Changing an antibody Fv against the VWFC domain of Sog

The target is a VWFC domain of the Drosophila melanogaster dorsal-ventral patterning protein Sog: GGCKVVNKVYENGQEWHPILMSHGEQKCIKCRCKDSKVNCDRKRCSRSTCQQQTRVTSKRRLFEKPDAAAPAIDECCSTQCR

The starting binder is an antibody Fv: VH: QITLKESGPTLVKPTQTLTLTCTFSGFSLSAPGMAASWIRQPPGKALEWLALITYNDNTYNNPSLKSRLTVTKDTSKNQVVLTMTNMDPVDTATYYCARYGGIVPFDYWGQGTLVTVSS VL: DIQMTQSPSSLSTSVGDRVTITCRASQGVVDILAWYQQKPGKAPKLLIYEASKLQSGVASRFSGSGSGTDFTFTISSLQPEDVATYFCQQNLYPPLTFGQGTKLEIK

Structure prediction before any mutation:
């Protein structure tokens, strides 16, 4: 069956990022409903991911127009790498 | 200096409505991520979270008491108000207000006020 | 609701001893867990947040560890002023819930 969390019902197998009441969606935490049970995990960022994130961020500060070839910014890892 | 202080009646009769006011200073409840909360502790017992109101006026009530609780705020007066209906002797407790910041939860608390519910 | 169960319920030990208190959550709370100290007649004081992060102004003899469902709070060398009740609190899902507390005394 599904999972009831606060005022939301999640289907079996559904994943989401929890919303802390005053702090919004937590991109570094992923929760999953399985058989009416909620499991949540925190993403960890590798050193290589952090170096890649730093290079992408620096390039965007220098250039205002988007670079279609640039890797996507991972919002969770940008926070953890700082 | 961050302070919070609870005020209101210390004695109420069963069935009456309790209104408690938290007056705070040293921080803004309008700042993103800020919230204020009410928590109670019956004598010699565990803490029980009651209600919370956020900087952008979202409210959250403990489901076990949801129909009895209303929390509001008045940022111009630096106040948060708890209203709790149909008081019963089991509601006798020290009532605290506290600042809530999310991952850093209740970092500043008022001194608390003991509310006794008795005939 | 997430139940928080502490062990032991009370503890009596000597100044200078290492103190360990455990907290178990009925569901995983990742590391969104706090520890508080409460002295008689006083409001709780936040010591540890995010399972292991020391709040500003808190003595370094206090520490915390764990993630998921099992958490540990440690006082590396007990001091006379540490006599208090200690409790954990999960902060991931409303209703926010507290452990029942561990009363710490000195022999």
């Amino acid at each position: 069956g599904g999972c009831k969390v606060v005022n939301k019902v999640y289907e079996n197998g559904q994943e989401w990022h929890p919303i802390l009441m005053s702090h919004g969606e937590q991109k570094c935490i992923k929760c999953r409903c399985k058989d009416s049970k909620v499991n949540c995990d925190r993403k960890r960022c590798s050193r290589s991911t952090c170096q890649q994130q730093t290079r992408v961020t620096s390039k965007r500060r220098l250039f205002e127009k988007p670079d279609a070839a640039a890797p996507a910014i991972d919002e969770c890892c940008s926070t953890q790498c700082r | 200096q961050i302070t919070l202080k609870e005020s209101g009646p210390t004695l109420v009769k069963p069935t009456q409505t309790l209104t408690l006011t938290c007056t705070f200073s040293g921080f803004s409840l309008s700042a993103p991520g800020m919230a204020a909360s009410w928590i109670r502790q019956p004598p010699g017992k565990a803490l029980e979270w009651l209600a919370l109101i956020t900087y952008n006026d979202n409210t959250y009530n403990n489901p076990s008491l949801k129909s009895r609780l209303t929390v509001t705020k008045d940022t111009s007066k630096n106040q948060v108000v708890l209203t709790m209906t149909n008081m019963d002797p089991v509601d006798t407790a020290t009532y605290y207000c506290a600042r809530y910041g999310g991952i850093v939860p209740f970092d500043y608390w008022g001194q608390g006020t003991l509310v006794t519910v008795s005939s | 609701d997430i139940q928080m169960t502490q062990s032991p319920s009370s503890l009596s030990t000597s100044v200078g001893d290492r103190v360990t208190i455990t907290c178990r959550a009925s569901q995983g709370v990742v590391d969104i867990l706090a520890w508080y100290q409460q002295k008689p007649g006083k409001a709780p004081k936040l010591l540890i947040y995010e399972a292991s992060k020391l709040q500003s102004g808190v003595a370094s003899r206090f520490s915390g560890s764990g993630s998921g469902t099992d958490f540990t709070f440690t006082i590396s060398s007990l001091q006379p002023e540490d006599v208090a009740t200690y409790f954990c609190q999960q902060n991931l899902y409303p209703p926010l819930t507290f452990g029942q507390g561990t009363k710490l005394e000195i022999k």

Numbering runs sequentially along each chain, not by an antibody convention. Binder residues are marked heavy or light, and all others belong to the target. Every structure and outcome here is computed, with no experiment to confirm it.

The site centres on a target loop carrying Pro18, Leu20, Met21, Ser22 and His23. Met21 lies between the binder's chains, against heavy Trp49, Leu52, Tyr60 and Tyr100 and light Pro94 and Leu96, while Ser22 and His23 hydrogen-bond to the heavy backbone. The light chain also covers strand residues, among them Val5, Ile29, Cys40 and Arg42, the last forming salt bridges with light Asp31 and Glu50. Each mutant is made from, and compared with, the working design, meaning the best so far.

1. Light Ile32Lys puts a positive charge in CDR-L1, where the isoleucine rests against Ile29. Following this change, the binder is predicted to bind more strongly, and the mutant becomes the working design. The lysine lies against Leu20 but near the like charge of Arg42, which loses its salt bridge to light Glu50. Heavy Met34 gains a backbone hydrogen bond to Ser22, heavy Gly101 loses one to His23, and light Val30 reaches Ile29. The new contacts may outweigh the repulsion.

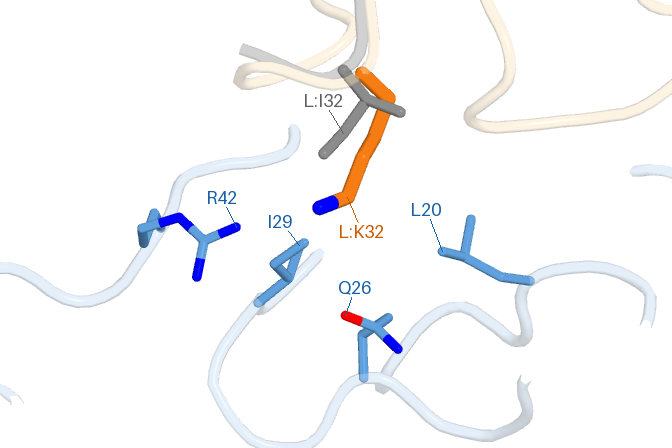
Light Ile32Lys beside Leu20, Ile29 and Arg42, with the old side chain gray, the new one orange and target residues blue. Each close-up shows one of several predicted models, with close polar atoms joined by dashes; a bond that most other predictions lack is treated as absent in the text.

2. Heavy Tyr60Val shrinks a CDR-H2 residue that flanks Met21. This mutant is one to drop, with worse predicted binding. Valine still touches Met21, but the bond from heavy Met34 to Ser22 disappears as neighbouring contacts shift. A broad aromatic ring probably covers methionine better than a short, branched side chain can.

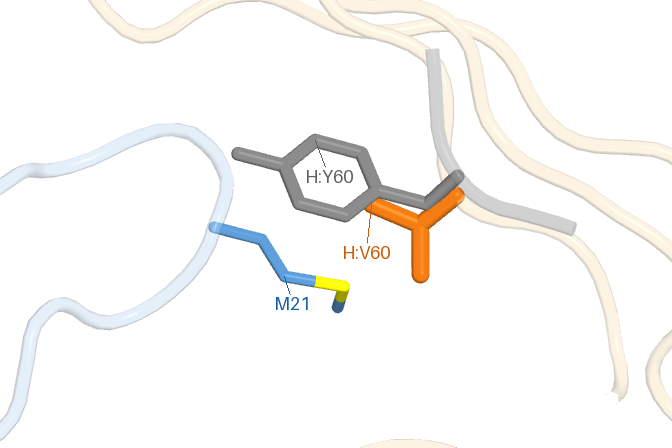
Heavy Tyr60Val beside target Met21.

3. Heavy Pro105Ala, light Lys32Ile and light Leu96Pro come together. The CDR-H3 proline has no lasting target contact, the CDR-L1 lysine touches Leu20 near Arg42, and the CDR-L3 leucine touches Met21. With these changes, the binder is expected to bind more tightly, and all three enter the working design. Light Ile32 returns to Ile29, light Pro96 keeps the Met21 contact, and heavy Ala105 stays off the target. Heavy Tyr100 now also reaches Ser22 and His23, and heavy Gly101 regains its bond to His23. Reshaped loops and relief of charge repulsion could both contribute, but no single change can take the credit.

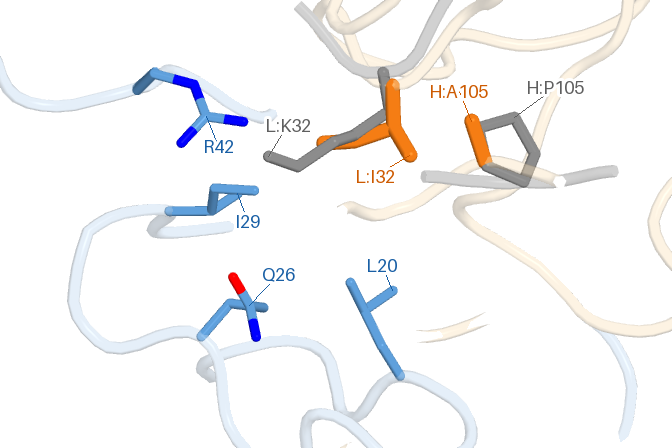
Light Lys32Ile and heavy Pro105Ala, with target Leu20, Ile29 and Arg42.

4. Heavy Thr54Asn replaces a CDR-H2 threonine that sits against Ser22. If this change is made, the binder is predicted to bind worse, so threonine stays. The asparagine hydrogen-bonds to the Met21 backbone, and other bonds appear, but heavy Met34 lets go of Ser22, light Leu92 of Pro18 and light Tyr93 of Val5. The new hydrogen bonds seem to come at the price of a poorer overall fit.

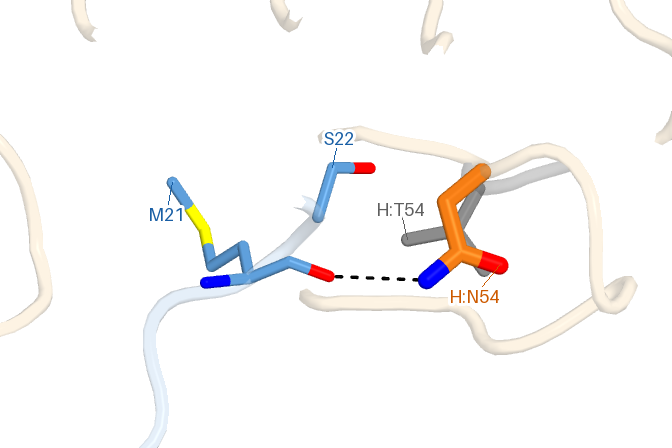
Heavy Thr54Asn near target Met21 and Ser22, with the old binder laid onto the new pose.

5. Light Ile32Phe brings an aromatic ring to the CDR-L1 position touching Ile29. The mutant's modelled grip is no tighter or looser than before, and isoleucine is retained. Phenylalanine touches both Leu20 and Ile29, and light Val30 also reaches Ile29. There appears to be room for a larger side chain here, but no reward for filling it.

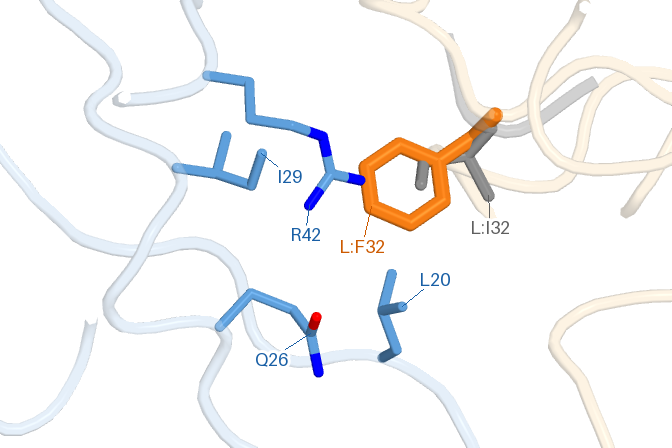
Light Ile32Phe among target Leu20, Ile29 and Arg42.

6. Heavy Tyr100Phe removes the hydroxyl from a CDR-H3 ring that contacts Met21, Ser22 and His23. Following the change, predicted binding is about as strong as before, and the working design keeps tyrosine. Phenylalanine holds on to Met21 and His23, although the backbone hydrogen bonds from heavy Met34 and Gly101 lapse and heavy Tyr60 gains a bond to the Met21 backbone. This suggests that the hydroxyl is dispensable.

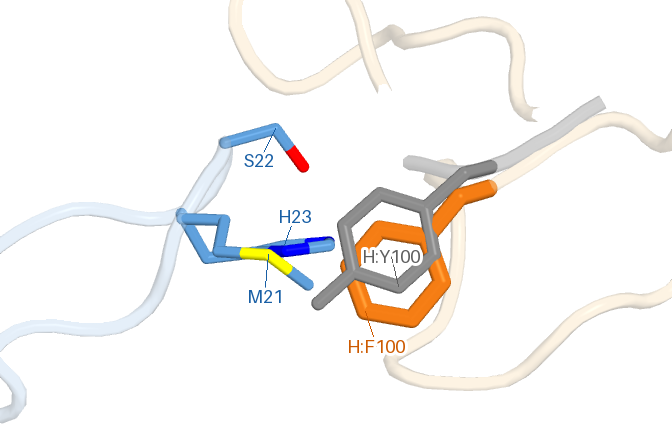
Heavy Tyr100Phe with target Met21, Ser22 and His23.

7. Heavy Val104Leu lengthens a CDR-H3 side chain lying against Leu20 and His23. The mutant is set aside, as it is computed to bind worse. Leucine touches the same residues, but His23 loses its contacts with heavy Tyr100 and Gly101, and Ser22 its bond to heavy Met34. The extra bulk may nudge the target loop out of its seat.

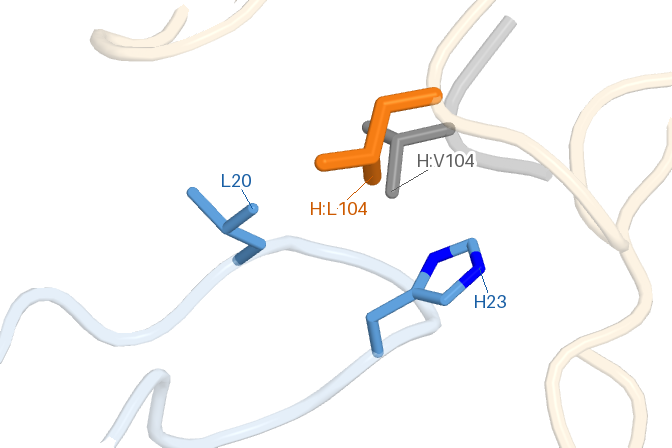
Heavy Val104Leu next to target Leu20 and His23.

8. Heavy Gly102Ser adds a small polar side chain in CDR-H3, where glycine only grazes His23. With serine, the binder is expected to bind about as tightly, and the change is not kept. Serine finds no stable partner, and heavy Tyr100 and Val104 both lose touch with His23, apparently at little cost.

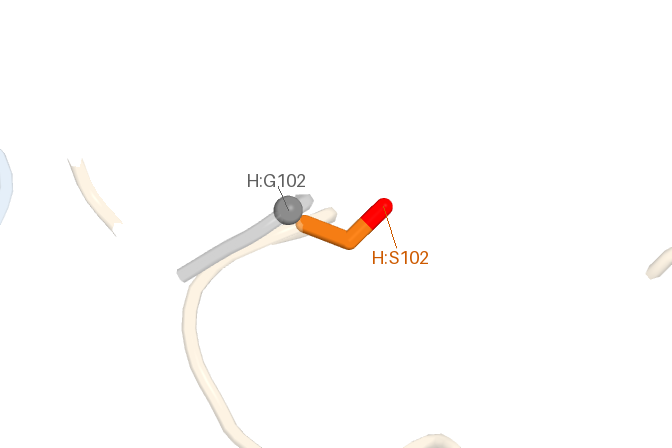
Heavy Gly102Ser, with no target residue near enough to draw.

9. Heavy Gly102Gln puts a longer polar side chain in place of the same glycine at the edge of His23. If this change is made, the binder is predicted to bind about equally well, so glycine remains. Glutamine makes no lasting contact either. Elsewhere, light Glu50 gains a salt bridge to Arg44, while heavy Met34 loses its bond to Ser22. Side chains at this position probably face solvent.

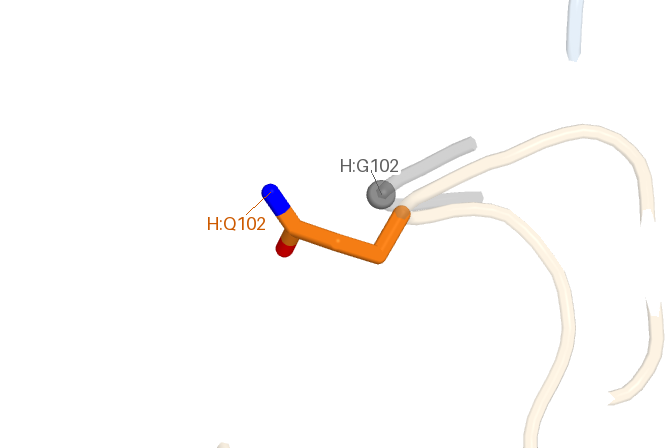
Heavy Gly102Gln, with no target residue within drawing range.

10. Heavy Tyr100Val exchanges the ring spanning Met21, Ser22 and His23 for a small branched group. The predicted grip is far looser than before, and the mutant is discarded. Valine misses Met21 and only brushes Ser22 and His23, and both heavy Gly33 and Met34 lose their backbone bonds to Ser22. Since phenylalanine is tolerated, the likely cause is the missing ring.

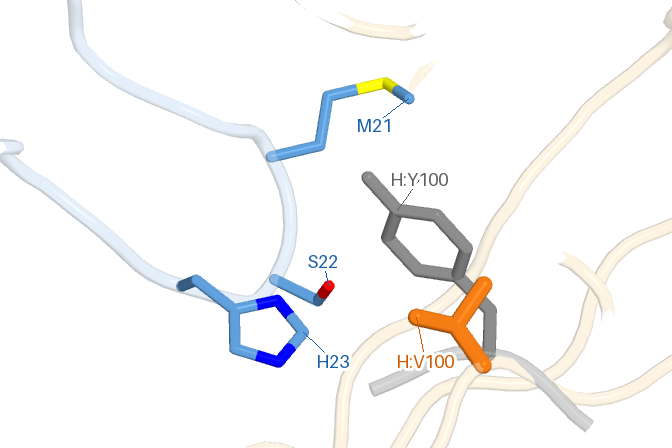
Heavy Tyr100Val with target Met21, Ser22 and His23.

11. Heavy Tyr60Asn, heavy Tyr100His and light Pro94Phe alter CDR-H2, CDR-H3 and CDR-L3 at once. Each old residue touches Met21, and heavy Tyr100 also meets Ser22 and His23. Following these changes, modelled binding is much weaker, and none is carried forward. Heavy Asn60 and light Phe94 still reach Met21, but heavy His100 and the framework residue heavy Trp49 do not, and Ser22 loses its bonds to the heavy backbone. The methionine pocket seems disrupted, though the blame cannot be divided among the changes.

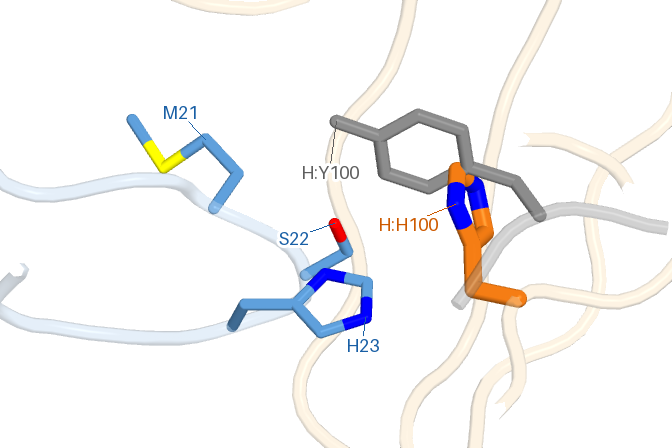
Heavy Tyr100His, one of this mutant's changes, with target Met21, Ser22 and His23.

12. Light Asn91Ile places a hydrophobic side chain at a CDR-L3 position in faint contact with Leu20. The mutant brings no real gain or loss in predicted binding, and asparagine stays. Isoleucine only skims Leu20 and Met21, while contacts elsewhere are traded. It probably buries too little surface to matter.

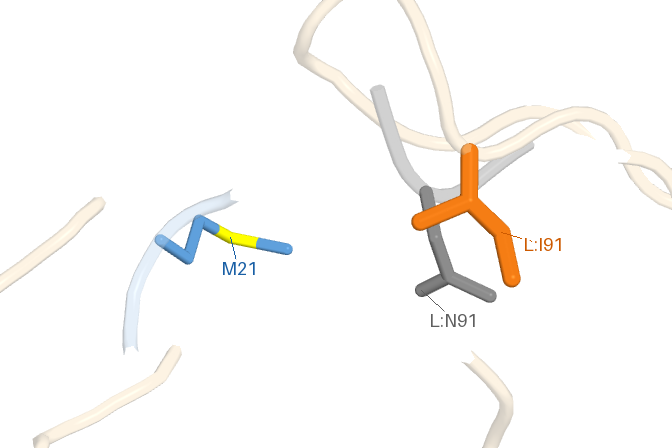
Light Asn91Ile near target Met21.

13. Heavy Thr54Tyr sets a large ring in CDR-H2, where threonine meets Ser22. With tyrosine, the binder is expected to bind far less tightly, and the working design is unchanged. No reliable bound arrangement emerges, so contacts cannot explain the result. As asparagine also does worse, one possibility is that the space beside Ser22 suits only a compact residue.

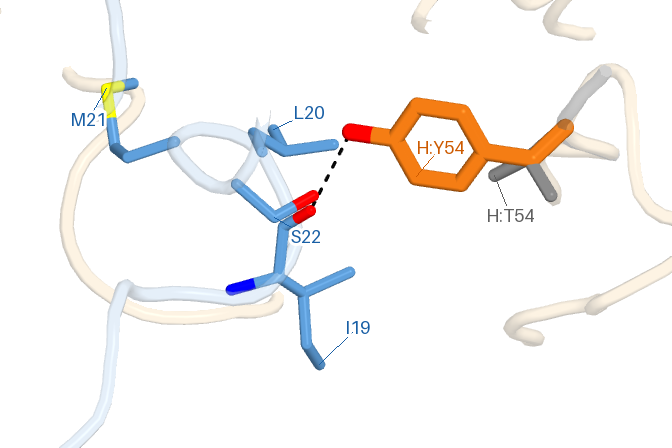
Heavy Thr54Tyr near target Ile19, Leu20, Met21 and Ser22, with the old binder laid onto the new pose.

14. Heavy Tyr100His, now alone, puts a smaller, more polar ring in place of the one touching Met21, Ser22 and His23. If this change is made, predicted binding is worse, so tyrosine is kept. Histidine hydrogen-bonds to Ser22 and touches His23, but it leaves Met21, and heavy Gly33 and Met34 lose their bonds to Ser22. Taken with valine and phenylalanine, this suggests that the position needs a ring large and nonpolar enough to cover Met21.

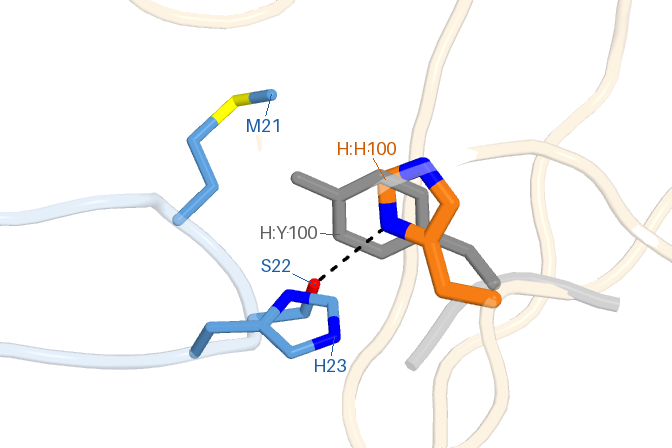
Heavy Tyr100His as a single change, with target Met21, Ser22 and His23.

15. Light Tyr93Phe removes the hydroxyl from a CDR-L3 ring resting on Val5. The mutant is a keeper, predicted to bind slightly better, and becomes the working design. Phenylalanine stays on Val5, and light Val30 regains contact with Asp41. A less polar ring may suit this hydrophobic patch, though the contacts differ too little to say.

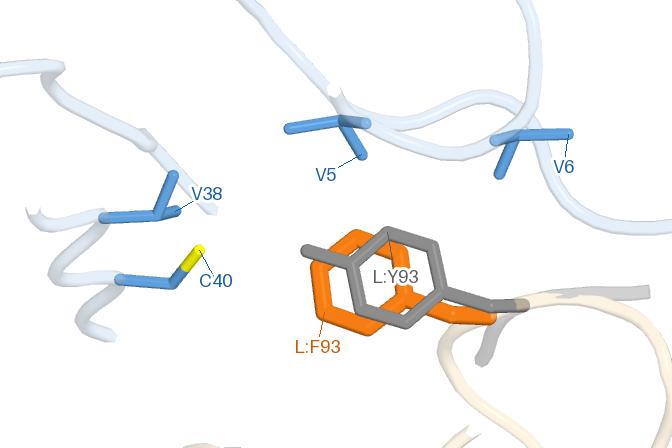
Light Tyr93Phe with target Val5, Val6, Val38 and Cys40.

The best design overall carries heavy Pro105Ala, light Leu96Pro and light Tyr93Phe: VH: QITLKESGPTLVKPTQTLTLTCTFSGFSLSAPGMAASWIRQPPGKALEWLALITYNDNTYNNPSLKSRLTVTKDTSKNQVVLTMTNMDPVDTATYYCARYGGIVAFDYWGQGTLVTVSS VL: DIQMTQSPSSLSTSVGDRVTITCRASQGVVDILAWYQQKPGKAPKLLIYEASKLQSGVASRFSGSGSGTDFTFTISSLQPEDVATYFCQQNLFPPPTFGQGTKLEIK

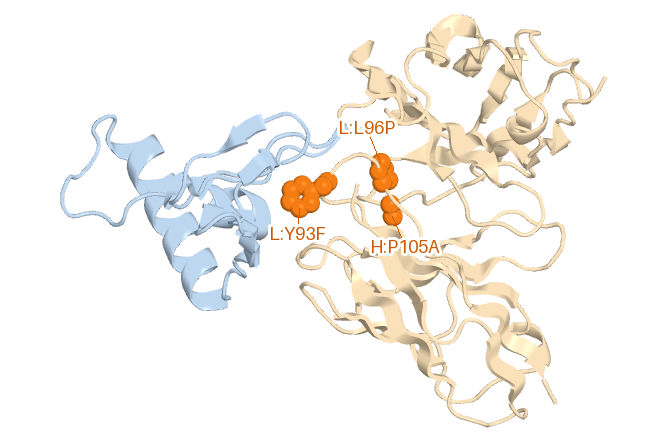
The whole final complex, with the target pale blue, the binder pale orange and side chains that differ from the start as orange spheres.

This design is predicted to bind far better than the starting one, with moderate confidence in its modelled interface. Because light Ile32 is restored and light Tyr93Phe adds little, most of the gain appears to come from heavy Pro105Ala and light Leu96Pro, which are never tested apart.

Above all, the predictions favor a hydrophobic enclosure for Met21, built from heavy Trp49, Leu52, Tyr60 and Tyr100 and light Pro94 and Pro96. Heavy position 100 does best with tyrosine or phenylalanine, and heavy position 60 prefers tyrosine to valine. Around this pocket they favor compact side chains, heavy Thr54 against Ser22 and heavy Val104 against Leu20 and His23, with the CDR-H1 backbone hydrogen-bonding to Ser22. The favored light chain lays its nonpolar Ile32, Leu92 and Phe93 on target Ile29, Pro18 and Val5, respectively, and pairs light Asp31 with Arg42.

Light positions 32 and 91 and heavy position 102 tolerate the replacements tried. What the predictions warn against is shrinking the aromatic residues around Met21, enlarging heavy position 54 or 104, and giving up close packing for a new hydrogen bond.